Designing a minibinder for a YwqK family antitoxin

The target is a toxin-antitoxin system YwqK family antitoxin from a Flavobacteriales bacterium.

Target sequence: MKVIILSIALFTAVSLSAQDATGTKYNADGSVHSTCVIEGDHVWVTEYYSDGSVKEKGSYYRTLPDGPWERYDASGDLVVRGYFRQGRRDGRWQFFKTTDGGQMELYYETGVMVSGERYNAGGEVVEKR

Starting minibinder: MKELARELLAELDENEKEQRAALARIRASDDPPGSPDDEEYYQMLLGVNKAFRKILEQIIASS

Predicted complex (target, then binder):
Amino acid sequence: MKVIILSIALFTAVSLSAQDATGTKYNADGSVHSTCVIEGDHVWVTEYYSDGSVKEKGSYYRTLPDGPWERYDASGDLVVRGYFRQGRRDGRWQFFKTTDGGQMELYYETGVMVSGERYNAGGEVVEKR
Amino acid sequence: MKELARELLAELDENEKEQRAALARIRASDDPPGSPDDEEYYQMLLGVNKAFRKILEQIIASS
């Protein structure tokens, strides 16, 4: 198992602080399972399917979810995209491929859903909040 | 590096306690009508937390 902090620090040290780090977790077959990039108080985590396609991406301010988050299915299609602010859902949250083949958009303000719409497979609004 | 990773790991563990408690409350009651994504949201969050935790543990354990 490799955690090569010195190499990564050299790769990024031209403009980065001493608090920066990168880590990689590998599957038993040697493929990448996940990566983590720490730059100051900001953290980006990516998890992969066994074929190397992105499964989930998340960002944090320290350990509180903050900024963009995405989830993909095994075919590589985006299934969730949303945003956090200091640990709370904030802004637009999109769900693609709902159970009926449609989509859902929810809007949050600091963890409180303030509106939402559901769309059928044809793109028509079938529920509005 | 290791000290930062230890701090982040401790913070992540503390945050995750509340996230798991929130998911348990959702499962113990009916699905909330105003947040149809609550269960998927917590499952996604806890899944990415797990990947983050594992990498922090590796950083702490490295020599």

Every structure and binding outcome here is a computational prediction, and none comes from an assay.

The first design changes the binder with Asn49Phe. Asn49, in helix 2, hydrogen bonds with the target's Tyr60, using both side chain and backbone. The variant is predicted to be a worse binder than the reference, meaning the best design so far, here the starting sequence. Phe49 rests against Tyr60 without those bonds, and the ring contact probably cannot replace them. Asn49 stays.

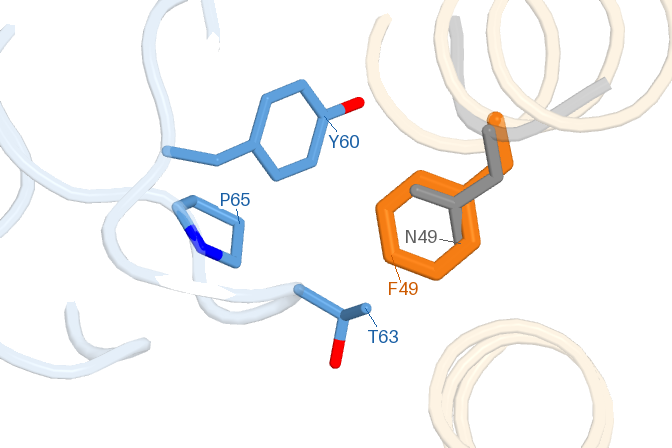
Asn49Phe beside the target's Tyr60, Thr63 and Pro65, with the old side chain in gray, the new one in orange and target residues in blue. Dashes in these pictures mark polar contacts in a single prediction; only those that persist from model to model count as bonds in the text.

Pro33Asp alters a binder loop residue that has no lasting contact with the target. Basically, the change leaves predicted binding where it was. Asp33 finds no partner either, which likely explains the indifference, and the reference keeps proline.

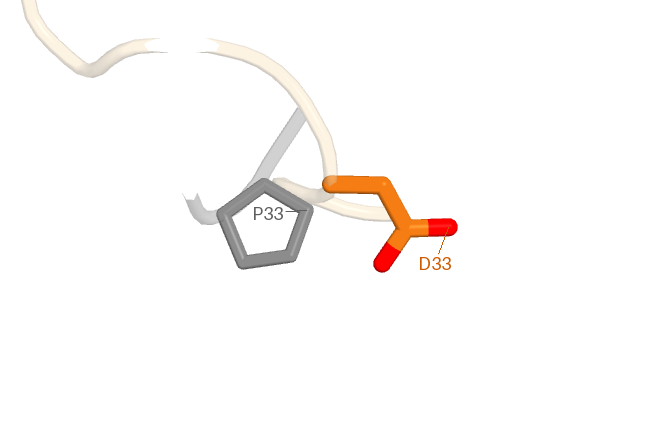
Pro33Asp, with no target residue near enough to be drawn.

Val48Leu lengthens a helix 2 side chain that sits against the target's Val45, Glu56, Tyr60 and Trp69. The change boosts predicted affinity. Leu48 gives up Tyr60, keeps the others and reaches Lys57 and Gly58. Glycine has no side chain and leaves room on the face of a strand, which leucine plausibly fills better than valine. This design becomes the reference.

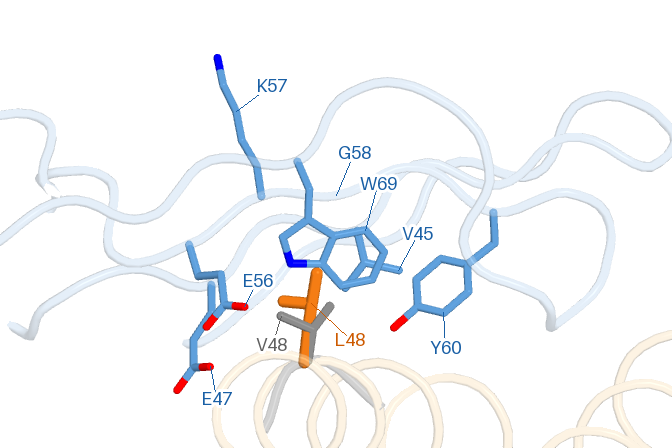
Val48Leu among the target's Val45, Glu56, Lys57, Gly58, Tyr60 and Trp69.

Farther along helix 2 comes Ile55Phe. Ile55 lies on the target's strands at Gly23, Ser34, Thr35 and Cys36. The variant is expected to bind less avidly than the reference. Phe55 leaves Ser34 and Thr35 for Ala21, Thr22 and Ile38, and the binder's Gln58 loses its hydrogen bond to the backbone of target Thr24. The ring seems a poor match for the spot isoleucine occupies, and it is dropped.

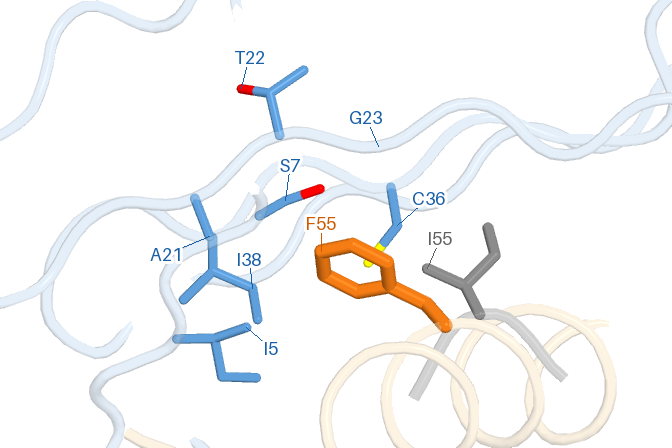
Ile55Phe near the target's Ala21, Thr22, Gly23, Cys36 and Ile38.

Ile55Asp puts a charged group at the same position, where isoleucine covers Gly23 and Ser34 through Cys36. Set against the reference, its predicted binding is far inferior. Asp55 keeps those neighbors and even hydrogen bonds to the target's Ser34 and the backbone of Lys25, Thr35 and Cys36. Stripping water from a carboxylate is costly, and these bonds probably fail to repay that cost or replace the nonpolar contact. Ile55 remains.

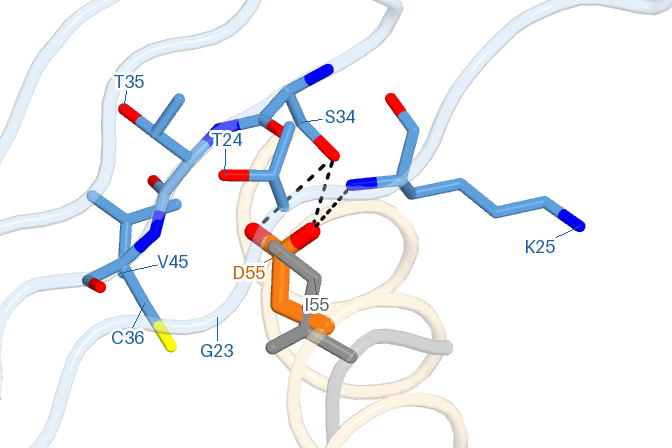
Ile55Asp with the target's Gly23, Lys25, Ser34, Thr35 and Cys36.

Met44Asp changes a helix 2 residue nestled among the target's Glu56, Trp69, Arg71, Val80 and Trp93. The model makes this a much worse binder than the reference. Asp44 only grazes Trp69, and the binder's Asp37 loses its salt bridge to target Arg89 along with its contacts to Phe95 and Leu106. A short, charged side chain apparently leaves this largely hydrophobic pocket unfilled, so methionine stays.

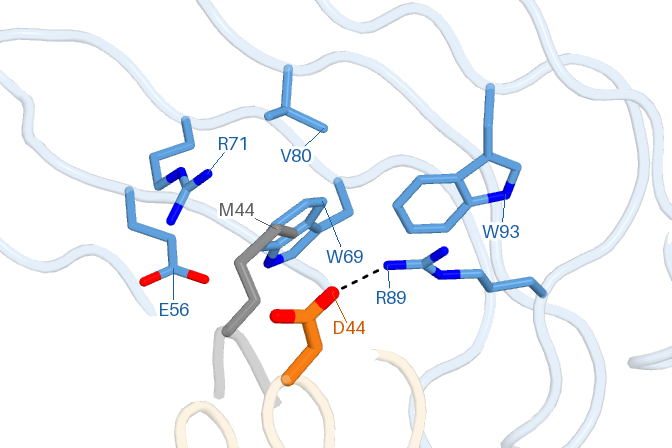
Met44Asp amid the target's Glu56, Trp69, Arg71, Val80 and Trp93.

Phe52Tyr adds a hydroxyl to a helix 2 ring that contacts the target's Cys36, Val43, Val45, Tyr60 and Thr63. This pushes predicted binding downward. Tyr52 hydrogen bonds to the backbone of target Arg62 but leaves Cys36, while the binder's Leu48, Ile55 and Gln58 lose contacts with Gly58, Ser34 and Thr24, respectively. Accommodating the hydroxyl may nudge the helix out of its seat. Phe52 is retained.

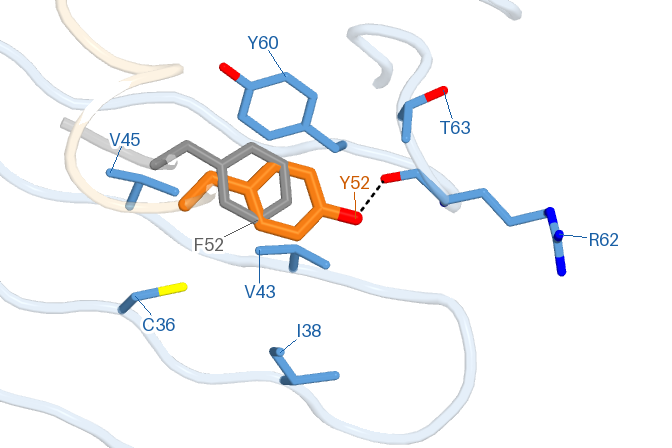
Phe52Tyr with the target's Cys36, Val43, Val45, Tyr60, Arg62 and Thr63.

Met44Leu returns to the methionine lying between the target's Trp69 and Trp93. The change leaves predicted affinity about the same. Leu44 misses Val80 but holds on to Glu56, Arg71 and both tryptophans. Taken with the aspartate result, this suggests the pocket needs nonpolar bulk more than methionine itself. With no clear gain, the reference keeps Met44.

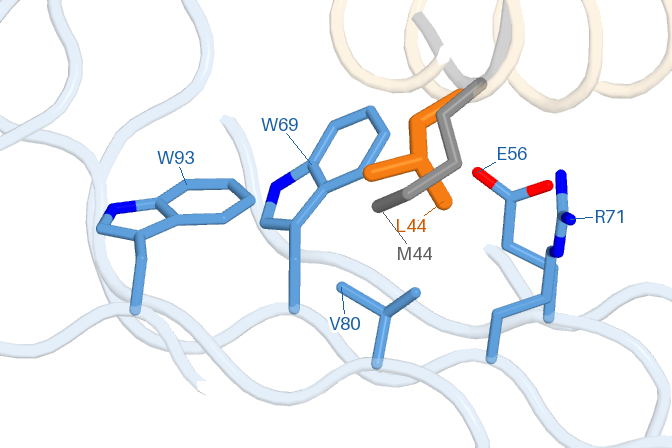
Met44Leu surrounded by the target's Glu56, Trp69, Arg71, Val80 and Trp93.

Ile55Leu swaps in an isomer of the residue that covers the target's Gly23, Ser34, Thr35 and Cys36. This variant is predicted to bind less avidly than the reference. Like phenylalanine, leucine moves off Ser34 and Thr35 toward Ala21, Thr22 and Ile38. Being hydrophobic is apparently not enough here, and isoleucine's branch close to the backbone may be what fits. The change is set aside.

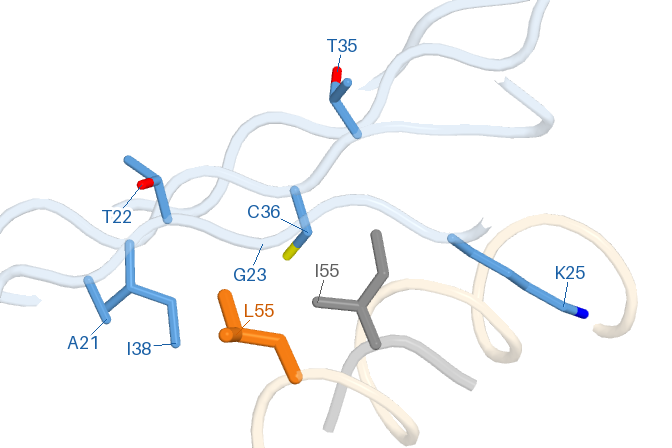
Ile55Leu near the target's Ala21, Thr22, Gly23, Thr35, Cys36 and Ile38.

Tyr41Met replaces a ring early in helix 2 that leans on the target's Phe84 and Arg89. Compared with the reference, its computed binding is superior. Met41 keeps those partners and also reaches Trp93, while the binder's Glu40 picks up target Val80. A slim, flexible side chain may settle into this site more easily than a rigid ring. The new reference carries Tyr41Met + Val48Leu.

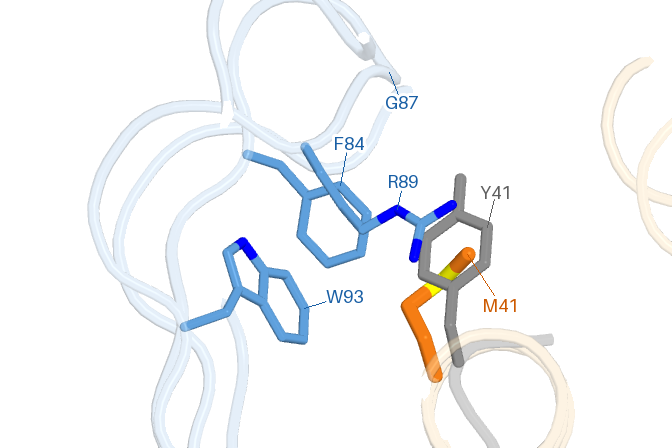
Tyr41Met beside the target's Phe84, Gly87, Arg89 and Trp93.

Asn49Trp puts a large ring in place of the asparagine that hydrogen bonds to the target's Tyr60. The prediction is a worse binder than the reference. Trp49 hardly meets Tyr60, and hydrogen bonds disappear elsewhere too, from binder Asn15 to the backbone of target Thr63 and from binder Asp37 to target Tyr108. Asp37 also loses its salt bridge to Arg89. As with phenylalanine, bulk seems a poor trade for asparagine's bonds, and Asn49 stays.

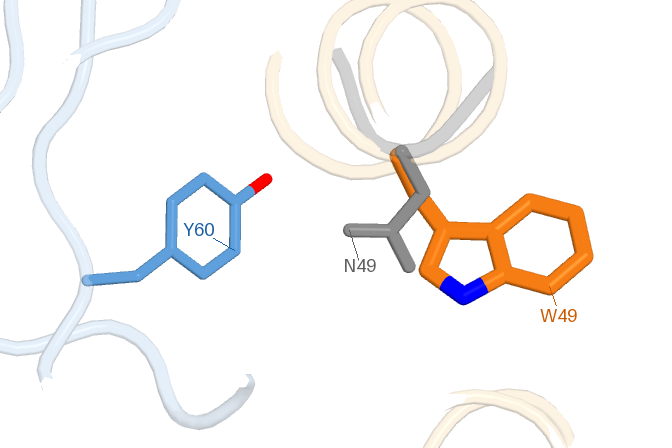
Asn49Trp next to the target's Tyr60.

In helix 1, Leu4Tyr changes a residue that only brushes the target's Ile38 and Arg62. Predicted binding goes essentially nowhere. Tyr4 contacts the target's Gln19 and Gly40 and hydrogen bonds to Asp41 and the Gly40 backbone, but binder Asp37 loses its links to Arg89 and Tyr108. The gains and losses may cancel, or bonds at this edge may be worth little. Leu4 is kept.

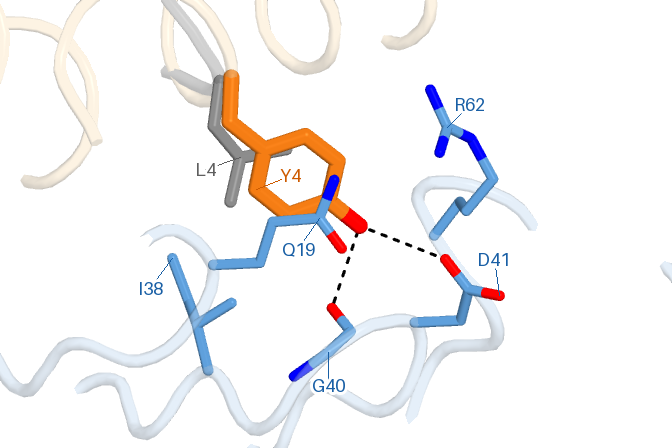
Leu4Tyr with the target's Gln19, Ile38, Gly40, Asp41 and Arg62.

Glu11Asn shortens and neutralizes a helix 1 residue that forms a salt bridge with the target's Arg62 and touches Thr63. The change compromises predicted affinity. Asn11 still meets Thr63, but its salt bridge is gone, as is the one from binder Glu7 to the same arginine. The glutamates likely work together to hold this target loop, so Glu11 remains.

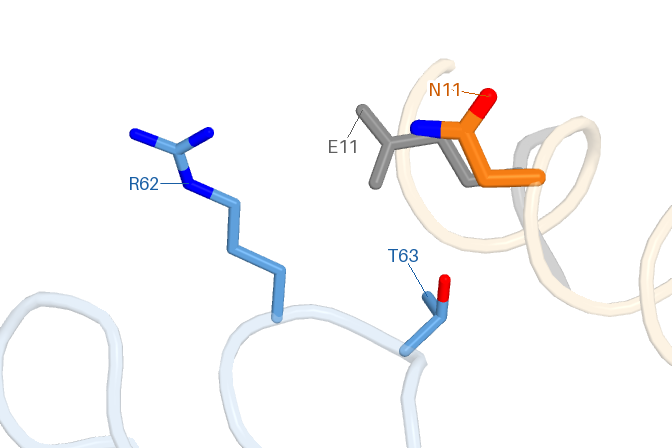
Glu11Asn beside the target's Arg62 and Thr63.

Asn49Tyr offers a ring with a polar tip where asparagine bonds to the target's Tyr60. The variant is expected to bind far less avidly than the reference. Tyr49 lies against Tyr60 and Pro65 and hydrogen bonds to the Thr63 backbone, but the Tyr60 bonds vanish, and binder Asp37 parts from Arg89, Leu106 and Tyr108. Losing the Tyr60 bonds is common to every aromatic tried here and is the likely cause, though the contacts do not clearly explain why tyrosine fares worst. Asn49 is retained.

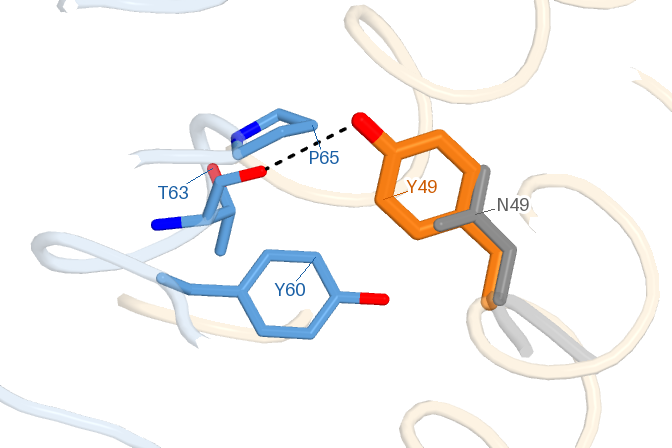
Asn49Tyr near the target's Tyr60, Thr63 and Pro65.

Met41Trp enlarges the binder side chain that touches the target's Phe84, Arg89 and Trp93. Against the reference, its modelled binding is far inferior. Trp41 keeps Phe84 and Arg89 but loses Trp93, and binder Glu40 lets go of Val80. Methionine outperforms both tyrosine and tryptophan, which suggests the site has little room for a stiff ring. Met41 stays.

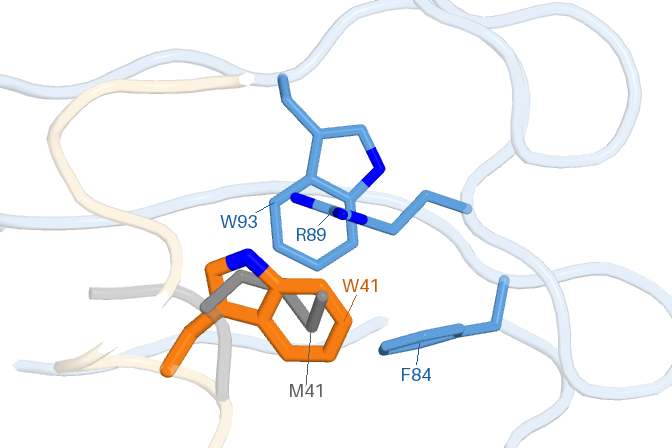
Met41Trp with the target's Phe84, Arg89 and Trp93.

Leu45Ile moves the branch point of a helix 2 side chain resting on the target's Pro65 and Trp69. The variant is predicted to be a better binder than the reference. Ile45 keeps both partners and adds Phe84. In the binder's loop, Ser35 gains a hydrogen bond to target Tyr108 and Pro36 meets Leu106, although binder Met41 loses Trp93. The new shape may seat this end of the binder more snugly, and the change is carried forward.

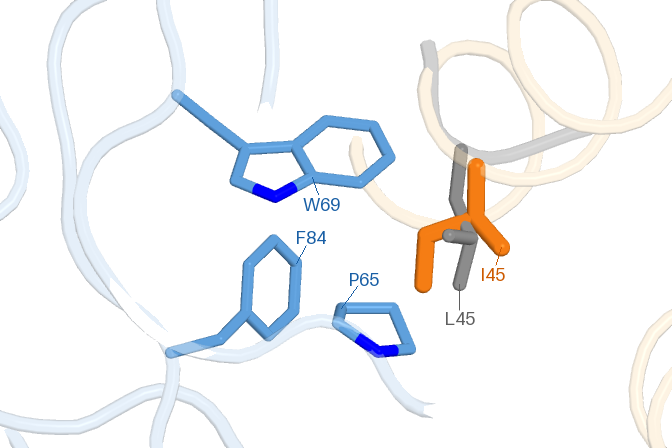
Leu45Ile against the target's Pro65, Trp69 and Phe84.

The best design overall is Tyr41Met + Leu45Ile + Val48Leu. It is predicted to bind far better than the starting sequence, with a confidently modelled interface.

Final minibinder: MKELARELLAELDENEKEQRAALARIRASDDPPGSPDDEEMYQMILGLNKAFRKILEQIIASS

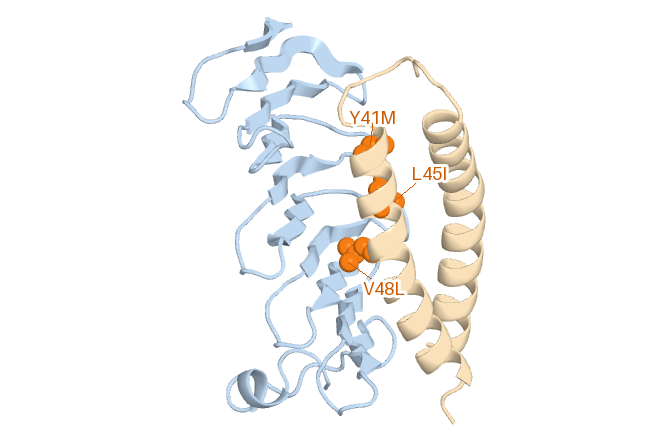
The whole final complex, with the target in pale blue, the binder in pale orange and the side chains that differ from the start as orange spheres.

For this target, the predictions favor a closely fitted nonpolar face along the binder's helix 2. That means flexible methionine at 41 beside the target's Phe84, methionine or leucine at 44 between Trp69 and Trp93, isoleucine at 45 against Pro65, and leucine at 48 over Gly58. The face continues with phenylalanine at 52 on Val43 and Val45, and isoleucine at 55 on Gly23 and Ser34 through Cys36.

They also favor keeping the binder's polar anchors, Asn49 for the target's Tyr60 and Glu11, alongside Glu7, for Arg62. Binder Asp37 pairs with target Arg89 and Tyr108 in the final model, but is never changed, so its own contribution is untested. Binder positions 4 and 33 tolerate the substitutions tried.

The changes to avoid are aspartate at 44 or 55, aromatic rings at 41, 49 or 55, leucine at 55, a hydroxyl on the ring at 52, and loss of the charge at 11. In these models, a better fit among nonpolar side chains appears to count for more than added bulk or an extra hydrogen bond.